# Substitutions at the interface between a nanobody and a TNase-like domain

## The starting design

The starting design is a nanobody (VHH) modelled against a TNase-like domain-containing protein from Actinomycetes. The target sequence may represent one domain of that protein. All structures and binding effects described here are computed, and none has been measured.

Target sequence: MKALGGIATAAIAVLAAGGIKAALPGAPADPAGSEATATRVRVVVVLDGDTLRVEDLDGGDLGRVRLLGIDAPEVAHPPTPAECYSTEATEQLEQLAPVGSTVFLTTDIGQPDRDRYGRMLRYVDHAGTDAARELLAAGAARVYDTDQQLARETDFAAAAQDAHGAETGLWGNC

Starting nanobody: DVQLQESGGGLVQAGGSLRLSCAASGSIFSFMLMGWWRQAPGKEREFVARIMSGGSTLLADSVKGRFTISIDSAENTLALQMNRLKPEDTAVYYCFAYDDDLYWGQGTQVTVSS

In silico complex, binder last:
């Protein structure tokens, strides 16, 4: 019996397997951002300075989005009155994520997908601009502390510090 | 179970005016906000205007200065006053309302002739 197939097969299999794997188990799979998938959606309602209602591009309701990392002044919820600057914050979010426009929703791997009210927790980007970051820079919201660090925390902290130091928005009017 | 019904649509010449109304089956003041969207044939829905329960209004740039949104508390209706109408305002106009759910009317046709 002439073990003919064993010689050629073994040599080829060993060389092919080792070279293709790329061996990236330690490679940076996630950039420092820890951001996952961006989804394109349409803005239907701006509810306040940190909450939107959105639909998919076919018109299906997707529910509410809560902007990660910020806390905008609350609108009135009787018997609780509106907080100072709540109207201005709402109007600014309407400018940053205009009703009728398409925006990108991006998850943060270190954060839950939804809060206890069922709202999607997302970064909202429109025309290359992060709405939460711009609200902070305008003094229309405060940084919201989370249990785990946000992927965009450095940019948010810097924008909030600049607005606070310049007494911009709520920092100068409340 | 909220029902919204639009009225006041029709044919008008360019430069003319129309007033749309939207009646709700319950108190109009139970909504956080109400407003109008429109859709022309072959186009995506376009935001027109909204009014919040506190009275704050927002109008799309394309209608700013020509359209006014208001609530008529005596008639329990949302209104859209449309002035200086242009052919590009031709569309089906939909009333919408929000309170934790999103509600849409069936639409009313507005046609602006040259």
């Amino acid at each position: 019996m002439k073990a003919l197939g064993g010689i050629a097969t073994a040599a080829i299999a060993v060389l092919a397997a080792g070279g293709i794997k790329a061996a990236l188990p330690g490679a940076p799979a996630d950039p420092a951002g820890s951001e996952a998938t961006a989804t394109r959606v349409r803005v239907v309602v701006v509810l306040d300075g940190d909450t939107l209602r959105v639909e998919d591009l076919d018109g299906g309701d997707l529910g509410r989005v809560r902007l990660l990392g910020i806390d905008a002044p609350e609108v009135a919820h009787p018997p609780t009155p509106a907080e100072c600057y709540s109207t201005e914050a709402t109007e600014q979010l309407e400018q940053l994520a205009p009703v009728g426009s398409t925006v990108f929703l991006t998850t943060d791997i270190g954060q839950p997908d939804r809060d206890r009210y069922g709202r999607m927790l997302r970064y909202v980007d429109h025309a290359g601009t992060d709405a939460a970051r711009e609200l902070l820079a305008a003094g229309a919201a405060r940084v919201y502390d989370t249990d785990q660090q946000l992927a965009r925390e450095t940019d948010f902290a810097a924008a909030a510090q600049d607005a606070h130091g310049a007494e911009t928005g709520l920092w100068g009017n409340c | 179970d909220v029902q919204l019904q639009e009225s006041g649509g029709g044919l008008v010449q360019a430069g003319g005016s129309l007033r749309l109304s939207c009646a709700a089956s319950g108190s109009i003041f139970s909504f956080m906000l109400m407003g109008w969207w429109r859709q022309a044939p072959g186009k995506e829905r376009e935001f027109v205007a909204r009014i919040m329960s506190g009275g704050s209004t927002l109008l799309a740039d394309s209608v700013k200065g020509r359209f006014t949104i208001s609530i008529d508390s005596a008639e329990n209706t949302l209104a859209l006053q449309m002035n200086r109408l242009k052919p590009e305002d031709t569309a089906v106009y939909y009333c919408f309302a929000y309170d934790d759910d999103l509600y849409w009317g069936q639409g009313t046709q507005v046609t602006v002739s040259s």

Residues are numbered sequentially along each chain, not by an antibody scheme.

The nanobody uses its framework and all three complementarity-determining regions (CDRs) to cover a hydrophobic patch formed largely by target strands. In CDR1, Met32 rests on target Leu47 and Leu33 on target Val45. Framework Trp37 covers target Val44, Val99 and Gly100, and framework Phe47 also meets Val99. In CDR3, Tyr98 lies against target Leu47 and Arg53, and Leu102 against target Val44.

Polar contacts accompany this packing. Binder Glu44, Arg45 and Arg50 form salt bridges with target Arg42, Glu55 and Glu94, respectively. Glu94 lies in a helix and also supports binder Leu58, while binder Asp100 makes a backbone hydrogen bond to target Arg53.

## CDR3 and CDR2 around target Arg53 and Glu94

The first variant carries D100E, which lengthens the acidic CDR3 residue bonded to target Arg53. Predicted affinity is essentially unchanged, and the starting design remains the parent, the best design so far and the basis for each comparison. Glu100 keeps the backbone hydrogen bond, which probably depends little on side-chain length.

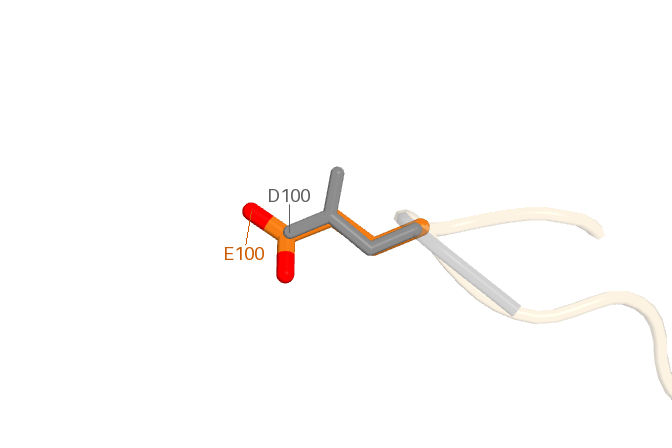
D100E is shown with no target residue near enough to draw; in close-ups, the old side chain is gray, the new one orange and target residues blue. Here and below, any dashes link polar atoms that lie close in one sampled model; the discussion ignores those that don't recur across predictions.

D100G removes the side chain at the same position. Predicted affinity falls, and the substitution is dropped. The variant has no reliable modelled pose, so its contacts are unknown. Glycine can still form backbone hydrogen bonds, but its flexibility may loosen the loop that faces target Arg53.

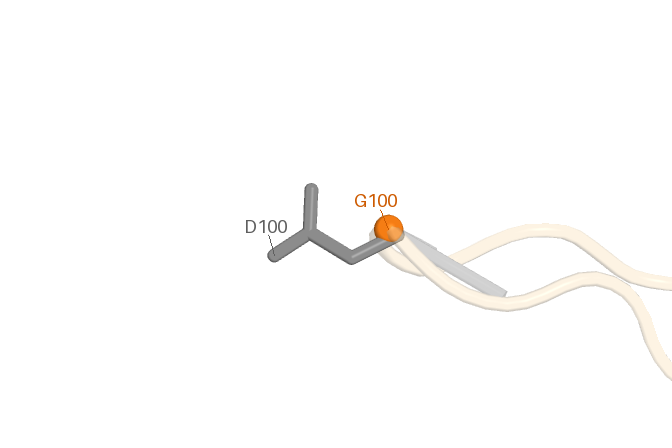
D100G is shown with no target residue within drawing range.

M52D/L58Y/Y98F alters two loops. In CDR2, Met52 only grazes target Leu47 and Leu58 leans on target Glu94, while CDR3 Tyr98 contacts target Leu47 and Arg53. This variant ranks far lower than the parent and cannot be placed on the target with confidence. A new charge near Leu47, a bulkier ring at Glu94 or the missing hydroxyl at position 98 could each contribute.

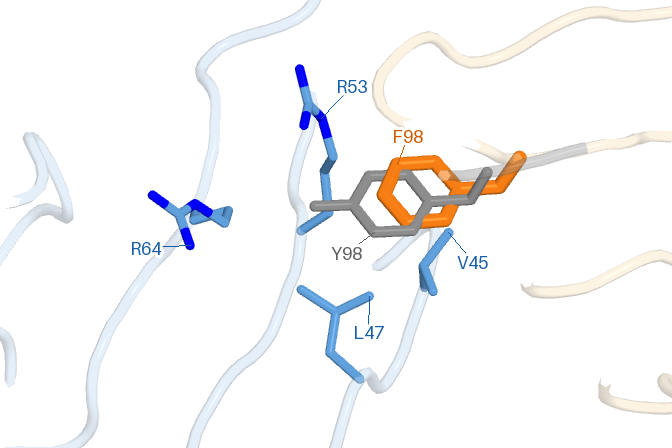
Y98F is shown with target Val45, Leu47, Arg53 and Arg64.

In L102W, a large indole replaces the CDR3 leucine that sits on target Val44. Predicted affinity decreases sharply. No dependable pose emerges, but one plausible explanation is that tryptophan is too large for the space between CDR3 and the target strands.

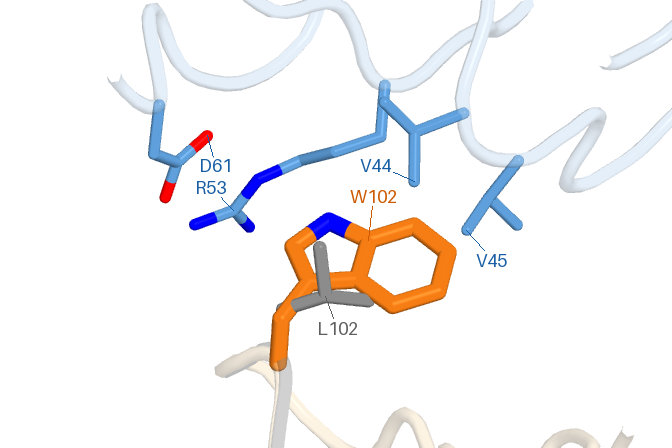
L102W is laid onto the parent's pose, with target Val44, Val45, Arg53 and Asp61.

L102K exchanges the same leucine for a flexible, positively charged side chain. Predicted affinity is again much lower, and the pose is uncertain. Lysine may pay for bringing its charge close to a nonpolar surface. Together, the two variants suggest that this site prefers a hydrophobic residue of moderate size.

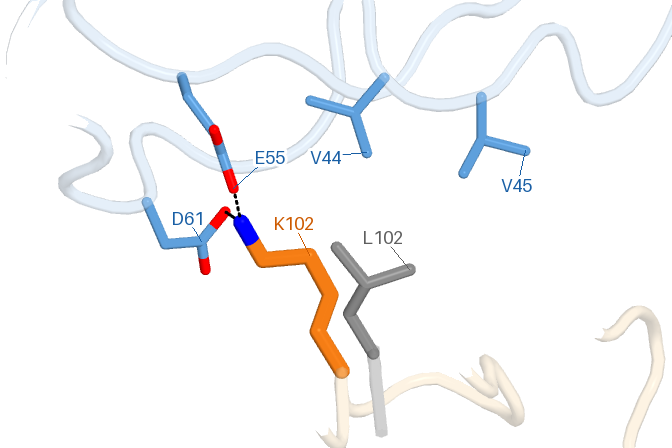
L102K is shown with target Val44, Val45, Glu55 and Asp61.

R50I puts a branched hydrocarbon in place of the CDR2 arginine that pairs with target Glu94. The result is a large fall in predicted affinity. The complex is no longer modelled with confidence, and the likely cause is that isoleucine cannot supply the salt bridge.

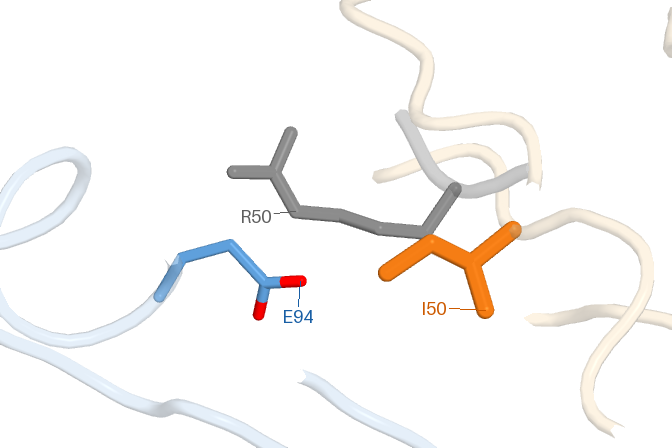
R50I is shown with target Glu94.

S56P/Y98R/L102V changes Ser56 in CDR2, which brushes target Glu91, together with Tyr98 on target Leu47 and Arg53 and Leu102 on target Val44. The variant ranks far lower, so the starting design is still the parent. Without a trustworthy pose, the cause remains open. Arg98 may be repelled by target Arg53, valine may reach less far than leucine, and proline may distort CDR2.

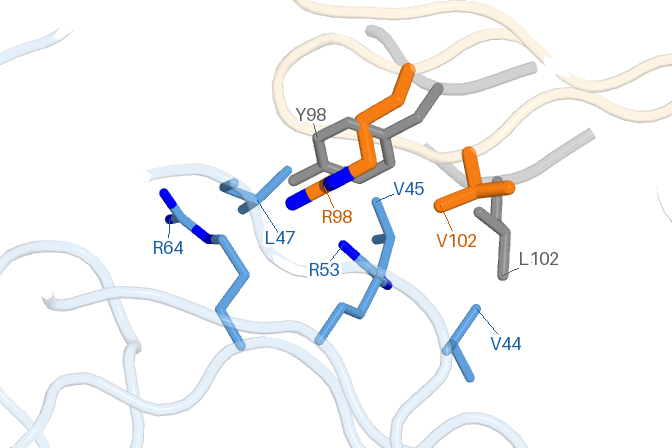
Y98R and L102V are shown with target Val44, Val45, Leu47, Arg53 and Arg64.

## CDR1 and CDR2 around target Leu47

M32Q gives a polar amide to the CDR1 position that rests on target Leu47. Predicted affinity stays about level, and the parent is retained. Gln32 forms a hydrogen bond to the backbone of Leu47, while binder Leu102 loses its packing against target Val44. The gained and lost interactions may roughly cancel.

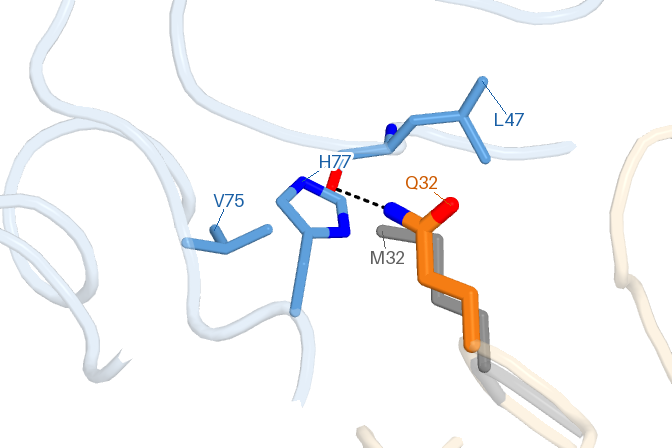
M32Q is shown with target Leu47, Val75 and His77.

M32W/D101G enlarges the same methionine and removes the side chain of CDR3 Asp101, which has only marginal contact with target Arg53. Predicted affinity decreases, and neither substitution is kept. Despite its size, Trp32 scarcely reaches target Leu47, and Gly101 has no persistent target contact. A poorly fitting indole or a more mobile CDR3 could be responsible.

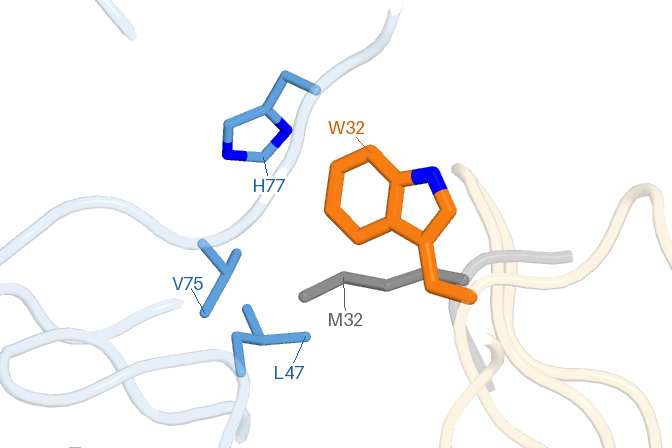
M32W is shown with target Leu47, Val75 and His77.

L33I/M52F reshapes the CDR1 leucine on target Val45 and places a ring at the CDR2 position that grazes target Leu47. Predicted affinity rises, and this variant becomes the parent. Ile33 contacts both Val45 and Leu47, and Phe52 settles against Thr90 in a target helix. Broader nonpolar packing is a likely explanation, although the share due to each substitution is unknown.

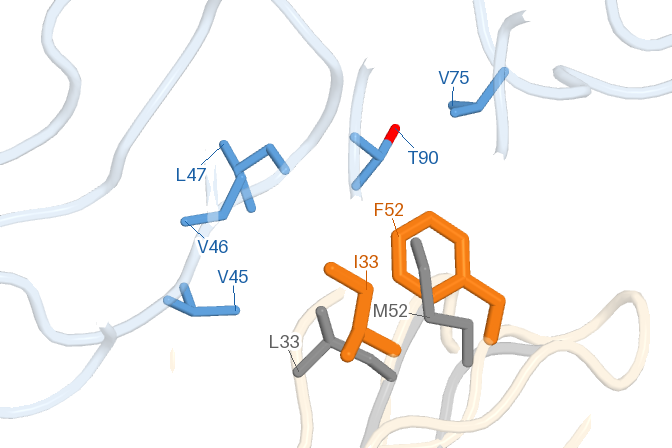
L33I and M52F are shown with target Val45, Val46, Leu47, Val75 and Thr90.

## Position 98 and the surrounding loops

Y98F, now made alone on the new parent, removes the hydroxyl from the ring lying against target Leu47 and Arg53. Predicted affinity is lower, so tyrosine stays. Phe98 packs against the same two residues, and the contacts therefore do not explain the loss. A polar group may simply suit the neighborhood of an arginine better.

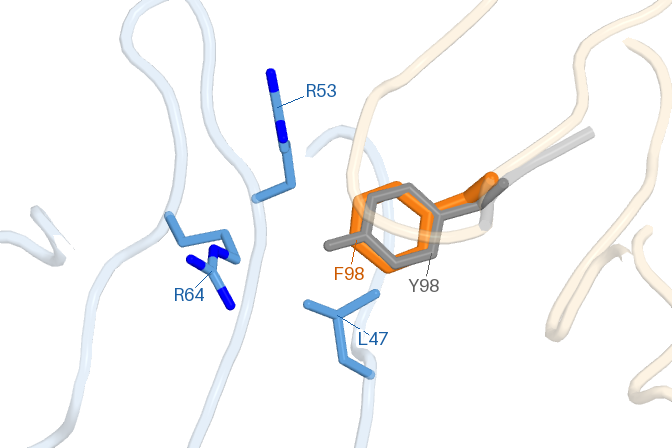
Y98F is shown with target Leu47, Arg53 and Arg64.

F29S/Y98E/D101R replaces that tyrosine with an acid. It also changes CDR1 Phe29, which has no lasting contact with the target, and reverses the charge of Asp101 at the edge of target Arg53. Predicted affinity increases, and all three substitutions pass into the next parent.

Glu98 lies along target Arg53 and forms salt bridges with both Arg53 and Arg64. Ser29 still has no stable contact, and Arg101 only skims Arg53. Target Leu47 now packs against binder Phe52 instead of Ile33. The new salt bridges are the most evident candidate for the gain, but no variant isolates Y98E.

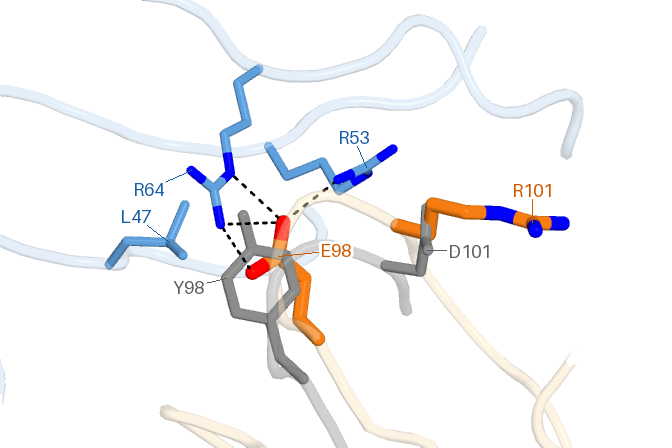
Y98E and D101R are shown with target Leu47, Arg53 and Arg64.

M32N/F52W/E98W alters all three CDRs. In this parent, Met32 lightly touches target Ala76 and His77, Phe52 spans target Leu47 and Thr90, and Glu98 pairs with the two target arginines. Predicted affinity falls steeply, and the variant is discarded. Its pose is unresolved. Tryptophan cannot replace the salt bridges at position 98, though crowding at position 52 or the shorter, polar Asn32 may also matter.

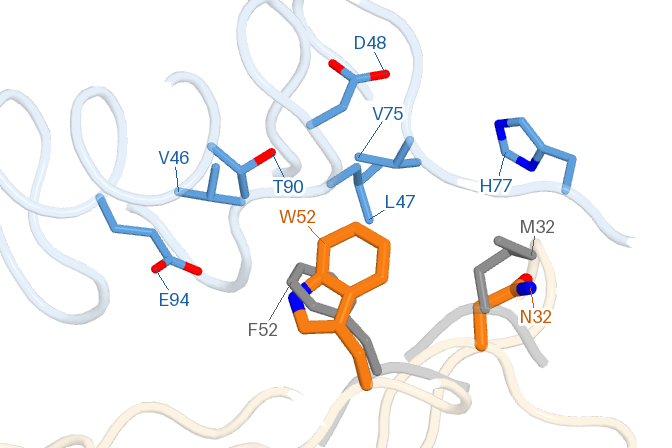
F52W and M32N are shown with target Val46, Leu47, Asp48, Val75, His77, Thr90 and Glu94.

E98F/L102P replaces the glutamate bridging target Arg53 and Arg64, along with Leu102, which in this parent lies against target Arg53 and Asp61. The pair ranks far below the parent and yields no reliable pose. Loss of the charge pairing and a proline constraint on the CDR3 backbone are both plausible causes.

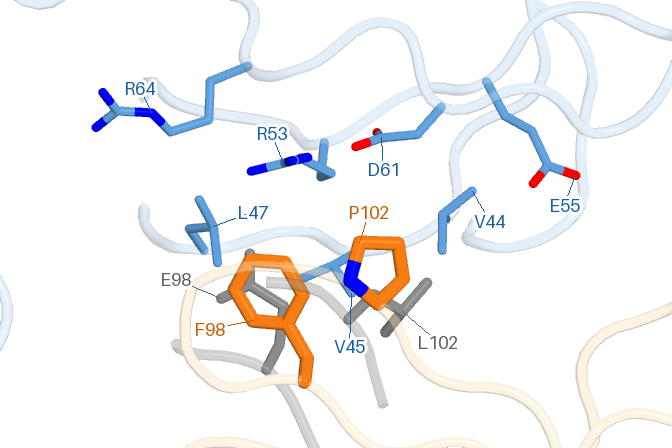
E98F and L102P are shown with target Val44, Val45, Leu47, Arg53, Glu55, Asp61 and Arg64.

## CDR1 and CDR2 at target His77, Glu94 and Val45

M32V/R50P shortens the methionine that brushes target Ala76 and His77 and puts proline in place of the arginine paired with target Glu94. Predicted affinity is much lower, and the parent stands. Val32 makes only glancing contact with target Leu47, Arg64 and His77, while Pro50 holds no steady contact. Elsewhere, binder Leu58 gains packing on target Glu91, and binder Trp37 loses it on target Gly100. As with R50I, the missing salt bridge is a likely cause, though proline's backbone effects and M32V may contribute.

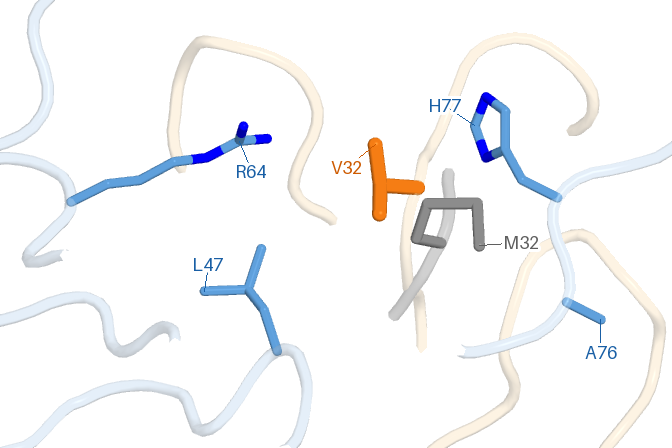
M32V is shown with target Leu47, Arg64, Ala76 and His77.

I33V trims one carbon from the CDR1 residue resting on target Val45. The variant ranks higher, and the substitution is carried forward. Val33 keeps the contact with Val45, and neighboring Met32 now packs against His77 in a target loop. The smaller side chain may let CDR1 settle more closely on the target.

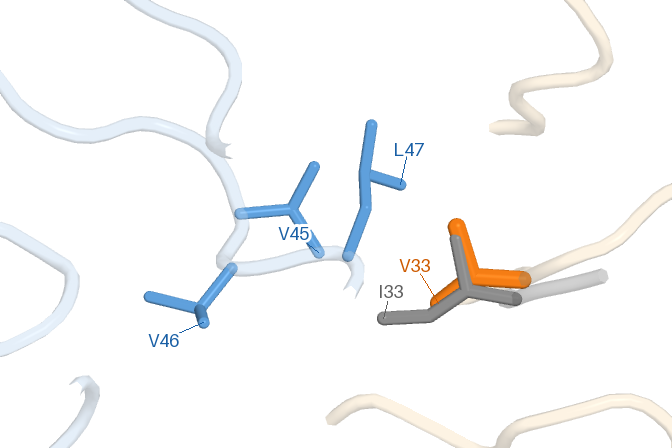
I33V is shown with target Val45, Val46 and Leu47.

## The resulting interface

The best design overall carries F29S/L33V/M52F/Y98E/D101R relative to the start. Its predicted affinity is far higher than that of the starting design, and its interface is modelled with confidence.

Final nanobody: DVQLQESGGGLVQAGGSLRLSCAASGSISSFMVMGWWRQAPGKEREFVARIFSGGSTLLADSVKGRFTISIDSAENTLALQMNRLKPEDTAVYYCFAEDDRLYWGQGTQVTVSS

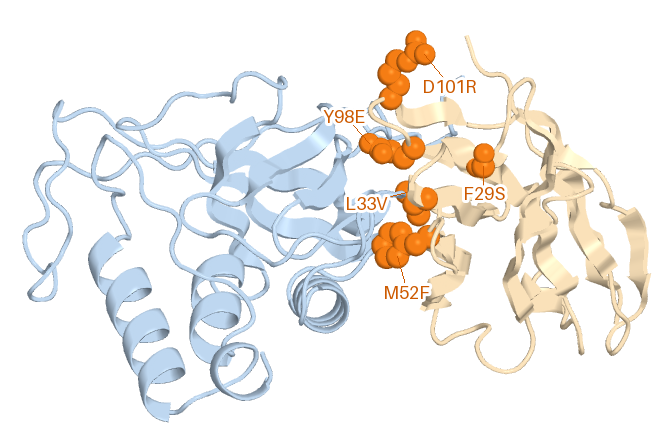
The whole final complex is shown with the target in pale blue, the binder in pale orange and the side chains that differ from the start as orange spheres.

## What the target asks of a binder

The predictions favor close nonpolar coverage of the target's hydrophobic patch. A small branched residue at binder position 33 suits target Val45, with valine ranking above isoleucine. Phe52 spans target Leu47 and Thr90, although its benefit is seen only in combination. Binder Trp37 and Trp104 cover target Val44, Phe96 meets target Val45, and Phe47 meets target Val99. These four aromatic residues are never varied, so their individual importance is untested.

The predictions also favor complementary charges around that patch. Arginine at binder position 50 pairs with target Glu94, and both variants lacking it rank far lower. Position 98 appears to prefer a polar or acidic group, with glutamate engaging target Arg53 and Arg64. The framework salt bridges from Glu44 and Arg45 are retained in the final design.

Among the other loop positions, leucine is favored at 102, either acidic residue serves at 100, and methionine or glutamine serves at 32 in the starting background. The clearest substitutions to avoid are glycine at 100, tryptophan or lysine at 102, isoleucine at 50 and phenylalanine at 98, each of which lowers predicted affinity on its own. Prolines in CDR2 or CDR3, and arginine or tryptophan at 98, also occur only in variants that rank far lower, but always alongside other substitutions.